# Substitutions in a nanobody directed at an Actinomycetaceae transposase

The binder covers a mostly helical surface of a transposase from Actinomycetaceae, where acidic and hydrophobic side chains lie together beside a short stretch of loop. The target sequence may represent a single domain, and the binder is a 126-residue nanobody (VHH). All structures and changes in binding described here are computed, not measured.

Target sequence: MSEKKPRKSYTPEFRRDAASIVIDQGVRIVSVAHELGVGEALLGRWVKHERERRQAEETGTPTTAFTC

Starting nanobody: QVQLQESGGGLVMTGGSLRLSCAVSGRTIFVTIIAWFRQAPGKEREFVSGMRLSTGTTYSADSVKDRFTISRDKTKNTVYLQMNSLKPEDTAVYYCAARDIRNQSPSLGESEFDYWGQGTQVTVSS

A model of the two together, with the target as the first chain:
């Protein structure tokens, strides 16, 4: 039985939603990170991954596996 | 806060169609899902259809997925529910609901939605 570590609800959906606020709403990373209680560097990585995913979808290029 | 205003309800014959609108206003940047619920007299409020705004992904209850379509006008903060092939059992008050990004439940149950409209009556007669 593996031990399940508690987390701050950082599901794939949360990551994409948070990144999408930055990308689609034009809100600065520092502001979104502060409001949501997420580290700026972590949110920055989520924003980068979402931009890459969107670019791959537009061109048909497969995305790499998500890593944290 | 987030405010939701439903419109488009009314009386329609079996087999008819209606389009509901949900105007979303206020502090909307953290809203992640807009959904429609419905409640018939004496019954629990049940999920009908929803959309995750970041991806456009839609969800629908099995009982309506062939007949109801959720959509969004990106130039407006408005979400629509197109209801076709209406049946008497679709008679209910229809509510628009919004979920804040801080709610991370994998469920789409009514308790997982943070903001609610006042509802619009849909009555389907034979």
């Amino acid at each position: 039985m593996s031990e399940k570590k508690p987390r701050k609800s950082y599901t794939p959906e949360f990551r994409r939603d948070a990144a999408s606020i930055v990308i689609d709403q034009g809100v600065r990373i520092v502001s979104v990170a502060h409001e949501l209680g997420v580290g700026e560097a972590l949110l920055g990585r989520w924003v980068k991954h979402e931009r890459e995913r969107r670019q791959a979808e537009e061109t048909g290029t497969p995305t790499t596996a998500f890593t944290c | 806060q987030v405010q939701l205003q439903e419109s488009g309800g009314g009386l329609v014959m079996t087999g008819g169609s209606l389009r509901l609108s949900c105007a979303v206003s206020g502090r909307t940047i953290f809203v992640t899902i807009i959904a429609w619920f419905r409640q018939a007299p004496g019954k629990e409020r049940e999920f009908v259809s929803g959309m995750r705004l970041s991806t456009g992904t839609t969800y629908s209850a099995d009982s309506v997925k062939d007949r109801f379509t959720i959509s969004r006008d990106k130039t407006k903060n408005t979400v629509y529910l197109q209801m076709n092939s209406l049946k008497p059992e679709d008679t209910a008050v229809y509510y628009c609901a919004a979920r804040d990004i801080r709610n991370q439940s994998p469920s789409l149950g009514e308790s997982e939605f943070d903001y609610w409209g006042q509802g619009t009556q849909v009555t389907v007669s034979s």

Numbering is sequential along each chain and follows no antibody scheme. In the starting model, CDR1 of the binder places R27 in a salt bridge with target E35, I29 against target Q25, F30 against target I21, E35 and L36, and T32 against target D17. In CDR2, R52 and S54 make polar contacts with target D17. In CDR3, I101 lies on target F14, D17, A18 and L36, R102 pairs with target E35, and Q104 reaches target T11 and F14. Each candidate is made from, and compared with, the best design so far, called the reference.

(1) S54T probably makes no real difference to predicted affinity. Binder S54 hydrogen-bonds to target D17, and threonine keeps that bond while adding packing against target D17 and S20. The extra methyl group appears to be accommodated without contributing much, and the starting design remains the reference.

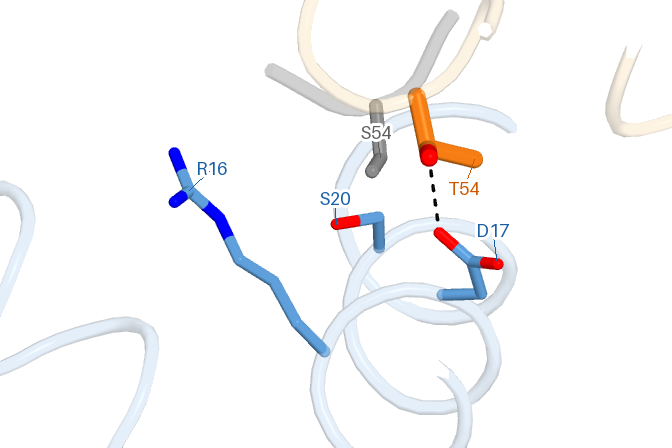
Binder substitution S54T near target R16, D17 and S20, with the old side chain in gray, the new one in orange and target residues in blue. Here and below, any dashes link polar atoms that lie close in one sampled model; the text goes by what most predictions agree on, which may be fewer bonds.

(2) Introduced into the reference, S54H produces essentially no net change in computed binding. Histidine gives up the hydrogen bond to target D17 and instead rests against target D17, S20 and I21. The broader packing may roughly compensate for the lost polar contact. The substitution is not carried forward.

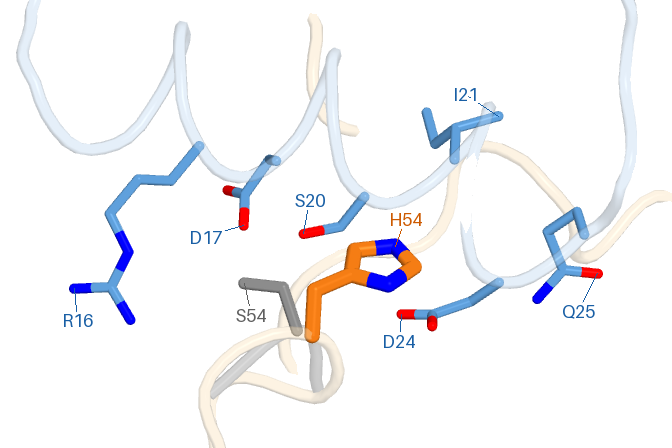
Binder substitution S54H with target R16, D17, S20, I21, D24 and Q25.

(3) R102K seems neutral for modelled binding. The salt bridge from binder R102, in CDR3, to target E35 gives way to simple packing of lysine against the same residue, and binder F30 loses contact with target L36. This particular salt bridge therefore appears dispensable, at least when the positive charge is kept. The reference retains arginine.

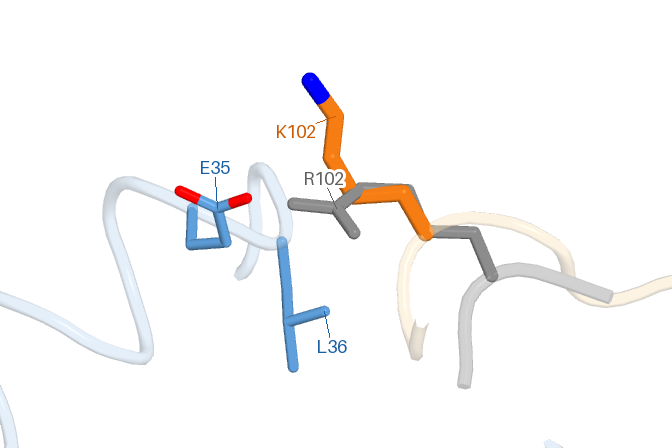
Binder substitution R102K beside target E35 and L36.

(4) The R52V candidate shows poorer predicted binding. Binder R52 lies along target E13 and forms a salt bridge with target D17, whereas the model finds no reliable placement with valine. A short, uncharged side chain presumably can neither reach these acidic residues nor complement their charge, although there are no dependable new contacts to confirm this. R52 is kept.

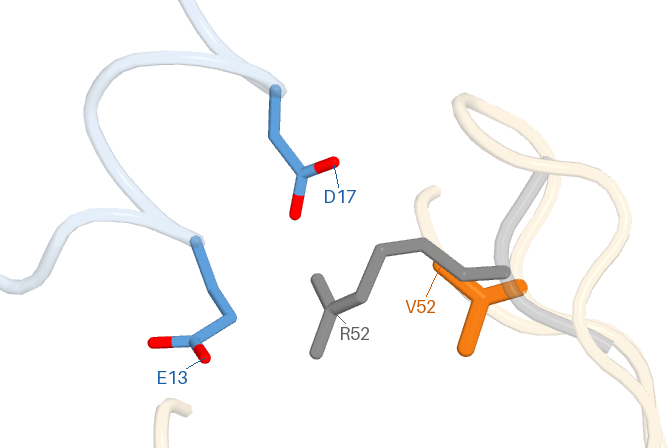
Binder substitution R52V with target E13 and D17.

(5) The prediction for I101Y is a large loss in affinity. Binder I101 sits against target F14, D17, A18 and L36, a mostly hydrophobic patch that suits a branched aliphatic side chain. With tyrosine, the bound arrangement becomes uncertain. A plausible reading is that the long, rigid ring and its hydroxyl do not fit the space that isoleucine fills. The reference is unchanged.

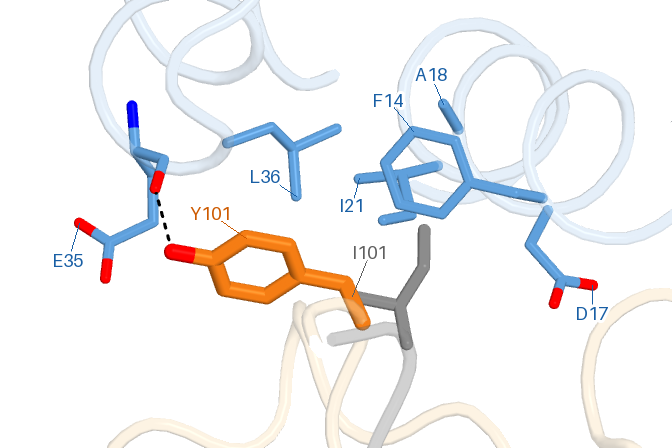
Binder substitution I101Y among target F14, D17, A18, I21, E35 and L36.

(6) Made in the reference, T32S produces a gain in computed binding. Binder T32 presses against target D17, while serine, lacking the methyl group, only grazes it. Elsewhere, binder Q104 gains packing against target T11 and a hydrogen bond to its backbone. Less bulk beside target D17 may let the nanobody settle more favorably against the target loop, though the link is indirect. This candidate becomes the reference.

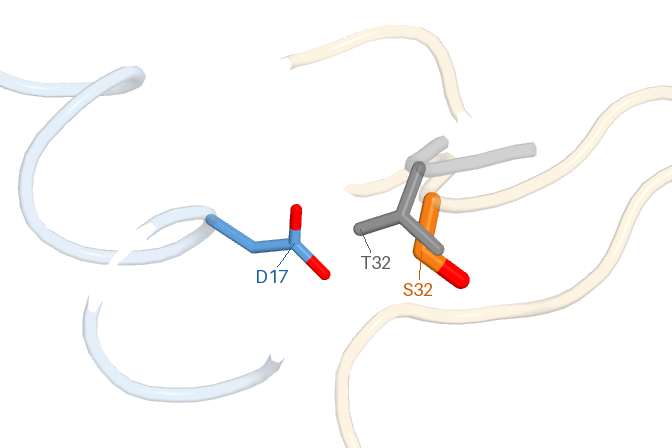
Binder substitution T32S next to target D17.

(7) R52K appears to hurt modelled binding severely. Arginine's packing against target E13 and salt bridge to target D17 are replaced by no arrangement that can be trusted. Because lysine is also cationic, charge alone seems insufficient here. The reach of arginine and its flat guanidinium group, which can donate several hydrogen bonds to a carboxylate, may be what matters. Lysine is not adopted.

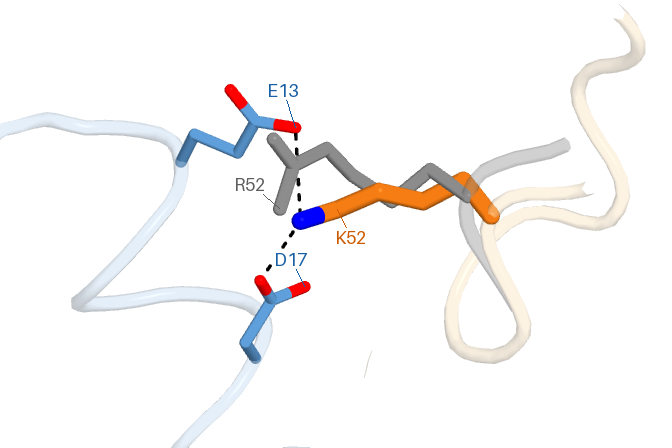
Binder substitution R52K with target E13 and D17.

(8) The F30L candidate shows weaker predicted binding. Binder F30 spans target I21, E35 and L36, but leucine retains only E35. Binder I29 and I101 pick up contacts with target I21, while binder T55 loses target R16, binder I101 loses target A18, and binder R102 loses a hydrogen bond that it makes in the reference to the backbone of target E35. Leucine seems too small to bridge the patch, and its neighbors apparently cannot make up the difference. F30 stays.

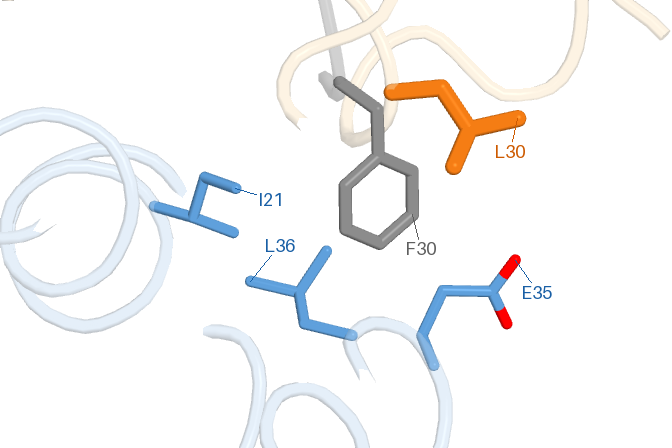
Binder substitution F30L with target I21, E35 and L36.

(9) For F30N, the expected result is a large loss in affinity. Asparagine makes only glancing contact with target E35, and the ring's contacts with target I21 and L36 disappear. Binder I101 again exchanges target A18 for I21. A small polar amide probably covers this hydrophobic surface even less well than leucine, consistent with the larger penalty. The reference still carries only T32S.

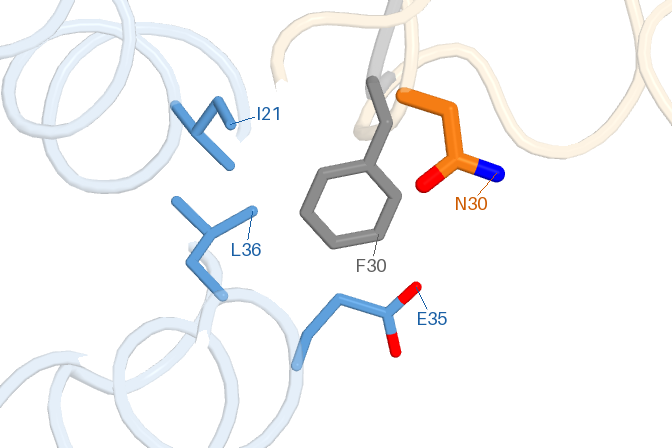
Binder substitution F30N with target I21, E35 and L36.

(10) Introduced into the reference, F30Y improves computed binding. Tyrosine lies against target I21, E35 and L36, just as phenylalanine does, which supports the idea that an aromatic ring suits this site. The contacts do not explain why the added hydroxyl helps. The reference now carries T32S and F30Y.

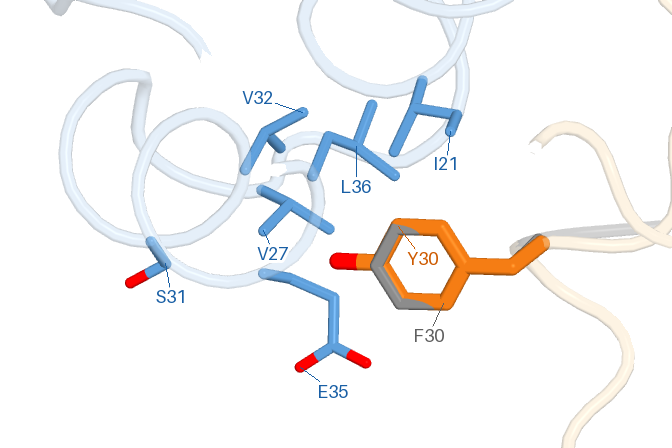
Binder substitution F30Y among target I21, V27, S31, V32, E35 and L36.

(11) Q104T seems to weaken modelled binding. Binder Q104 hydrogen-bonds to both the side chain and the backbone of target T11, and packs against target T11 and F14. Threonine keeps only the contact with F14. Although polar, it is probably too short to reach the loop as the glutamine amide does. Q104 is retained.

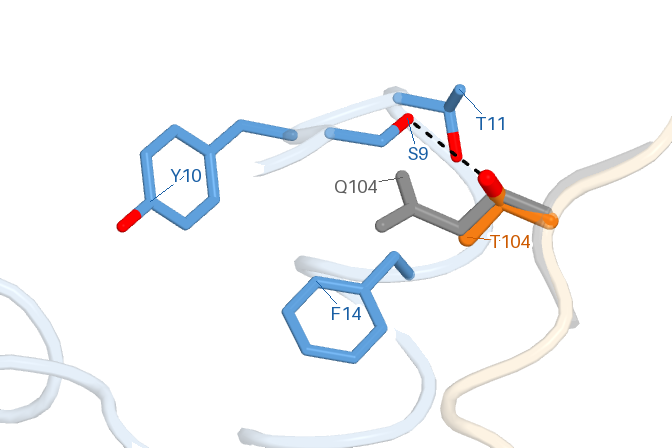
Binder substitution Q104T near target S9, Y10, T11 and F14.

(12) The R52I candidate shows far poorer predicted binding. As with valine and lysine, no well-defined pose replaces the contacts of binder R52 with target E13 and D17. Hydrophobic bulk offers these carboxylates no partner, and the replacements together suggest a need for both the charge and the geometry of arginine. The reference stands.

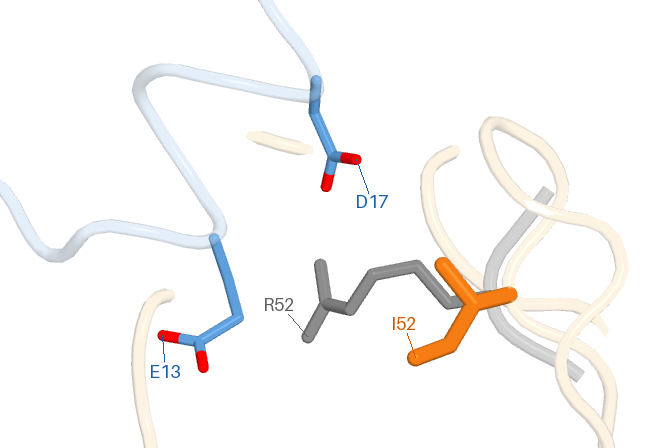
Binder substitution R52I with target E13 and D17.

(13) The prediction for S54Y is a gain in affinity. In the reference, binder S54 touches and hydrogen-bonds to target D17. Tyrosine forfeits the bond but extends along the helix over target D17, S20, I21 and Q25. New packing also appears between binder R52 and target D17, binder I101 and target I21, and binder Q104 and target Y10. The longer reach may explain why tyrosine helps where threonine and histidine do not, although those candidates lack T32S and F30Y. S54Y joins both substitutions in the reference.

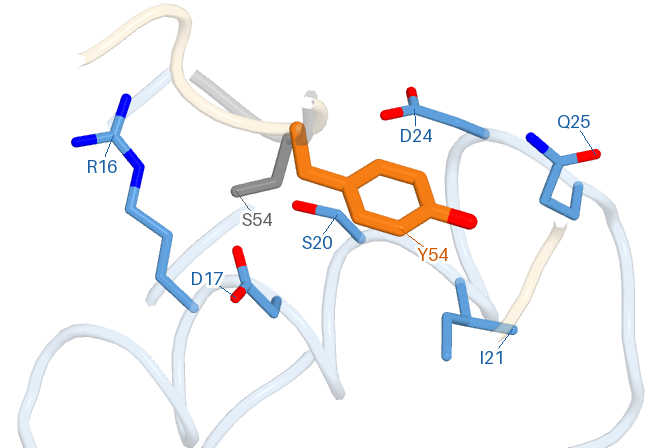
Binder substitution S54Y with target R16, D17, S20, I21, D24 and Q25.

(14) Placed in this reference, Y30L produces a loss in computed binding. Of the ring's contacts with target I21, E35 and L36, leucine again keeps only E35. Binder I29 gains target I21, and binder I101 loses target L36. The resemblance to F30L suggests that the preference for an aromatic side chain persists with binder Y54 present. Y30 is kept.

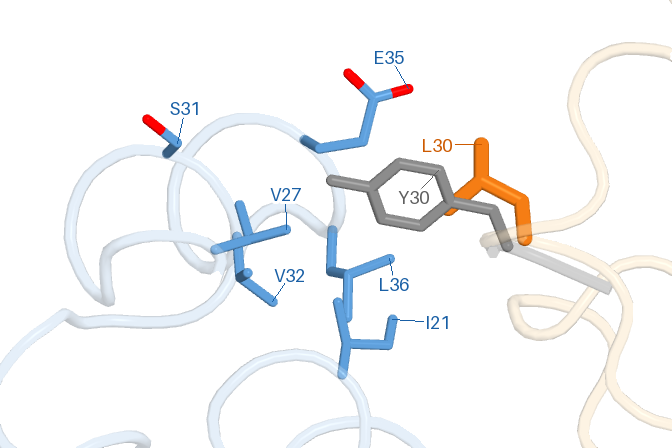
Binder substitution Y30L among target I21, V27, S31, V32, E35 and L36.

(15) N103R appears neutral for modelled binding. Although binder position 103 lies between interface residues of CDR3, neither asparagine nor arginine makes a persistent contact with the target. The added charge presumably has no partner within reach, and the substitution is not carried forward.

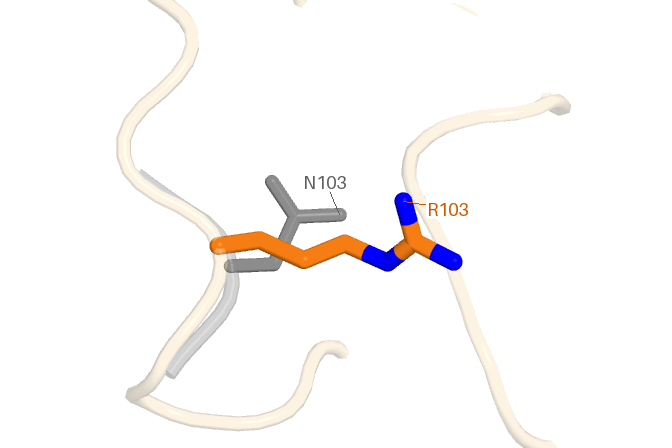
Binder substitution N103R, with no target residue close enough to be drawn.

(16) The T57K candidate shows essentially unchanged predicted binding. Neither threonine nor lysine at this CDR2 position engages the target consistently. As with N103R, a positive charge without a direct partner seems to add little, despite the acidic residues of the site. The reference keeps T57.

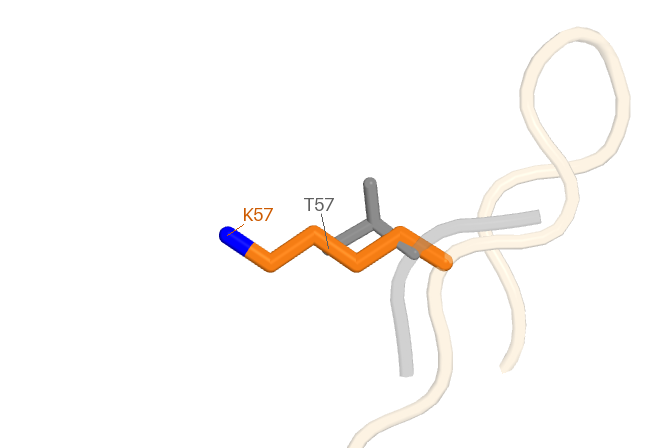
Binder substitution T57K, with no target residue near enough to be shown.

The best design overall carries F30Y, T32S and S54Y. Its predicted binding is far better than that of the starting nanobody, and its interface is modelled with confidence.

Final nanobody: QVQLQESGGGLVMTGGSLRLSCAVSGRTIYVSIIAWFRQAPGKEREFVSGMRLYTGTTYSADSVKDRFTISRDKTKNTVYLQMNSLKPEDTAVYYCAARDIRNQSPSLGESEFDYWGQGTQVTVSS

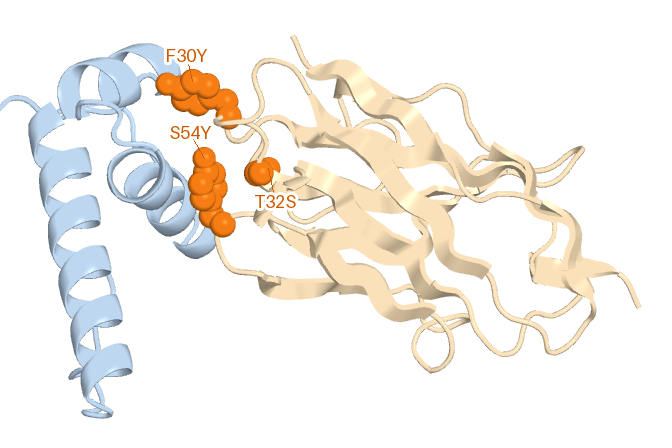
The whole final complex, with the target in pale blue, the binder in pale orange and the side chains that differ from the start as orange spheres.

Against this target, the predictions favor a binder that combines specific polar anchors with broad coverage of the helical surface. The anchors are arginine at binder position 52, against target E13 and D17, and glutamine at binder position 104, long enough to hydrogen-bond to target T11. Coverage comes from an aromatic ring at binder position 30, preferably tyrosine, across target I21, E35 and L36, and from tyrosine at binder position 54, stretching from target D17 to Q25. Isoleucine at binder position 101 suits the patch around target F14, I21 and L36, and the smaller serine is preferred to threonine at binder position 32. Binder R27 and R102 also engage target E35, in the final model through a salt bridge and a backbone hydrogen bond respectively, although R27 is untested and position 102 tolerates lysine.

On the binder, the predictions disfavor replacing R52, even with lysine, exchanging the ring at position 30 for a smaller aliphatic or polar group, enlarging I101 to tyrosine, and shortening Q104 to threonine. Positive charge added at positions that make no steady contact with the target brings no expected benefit.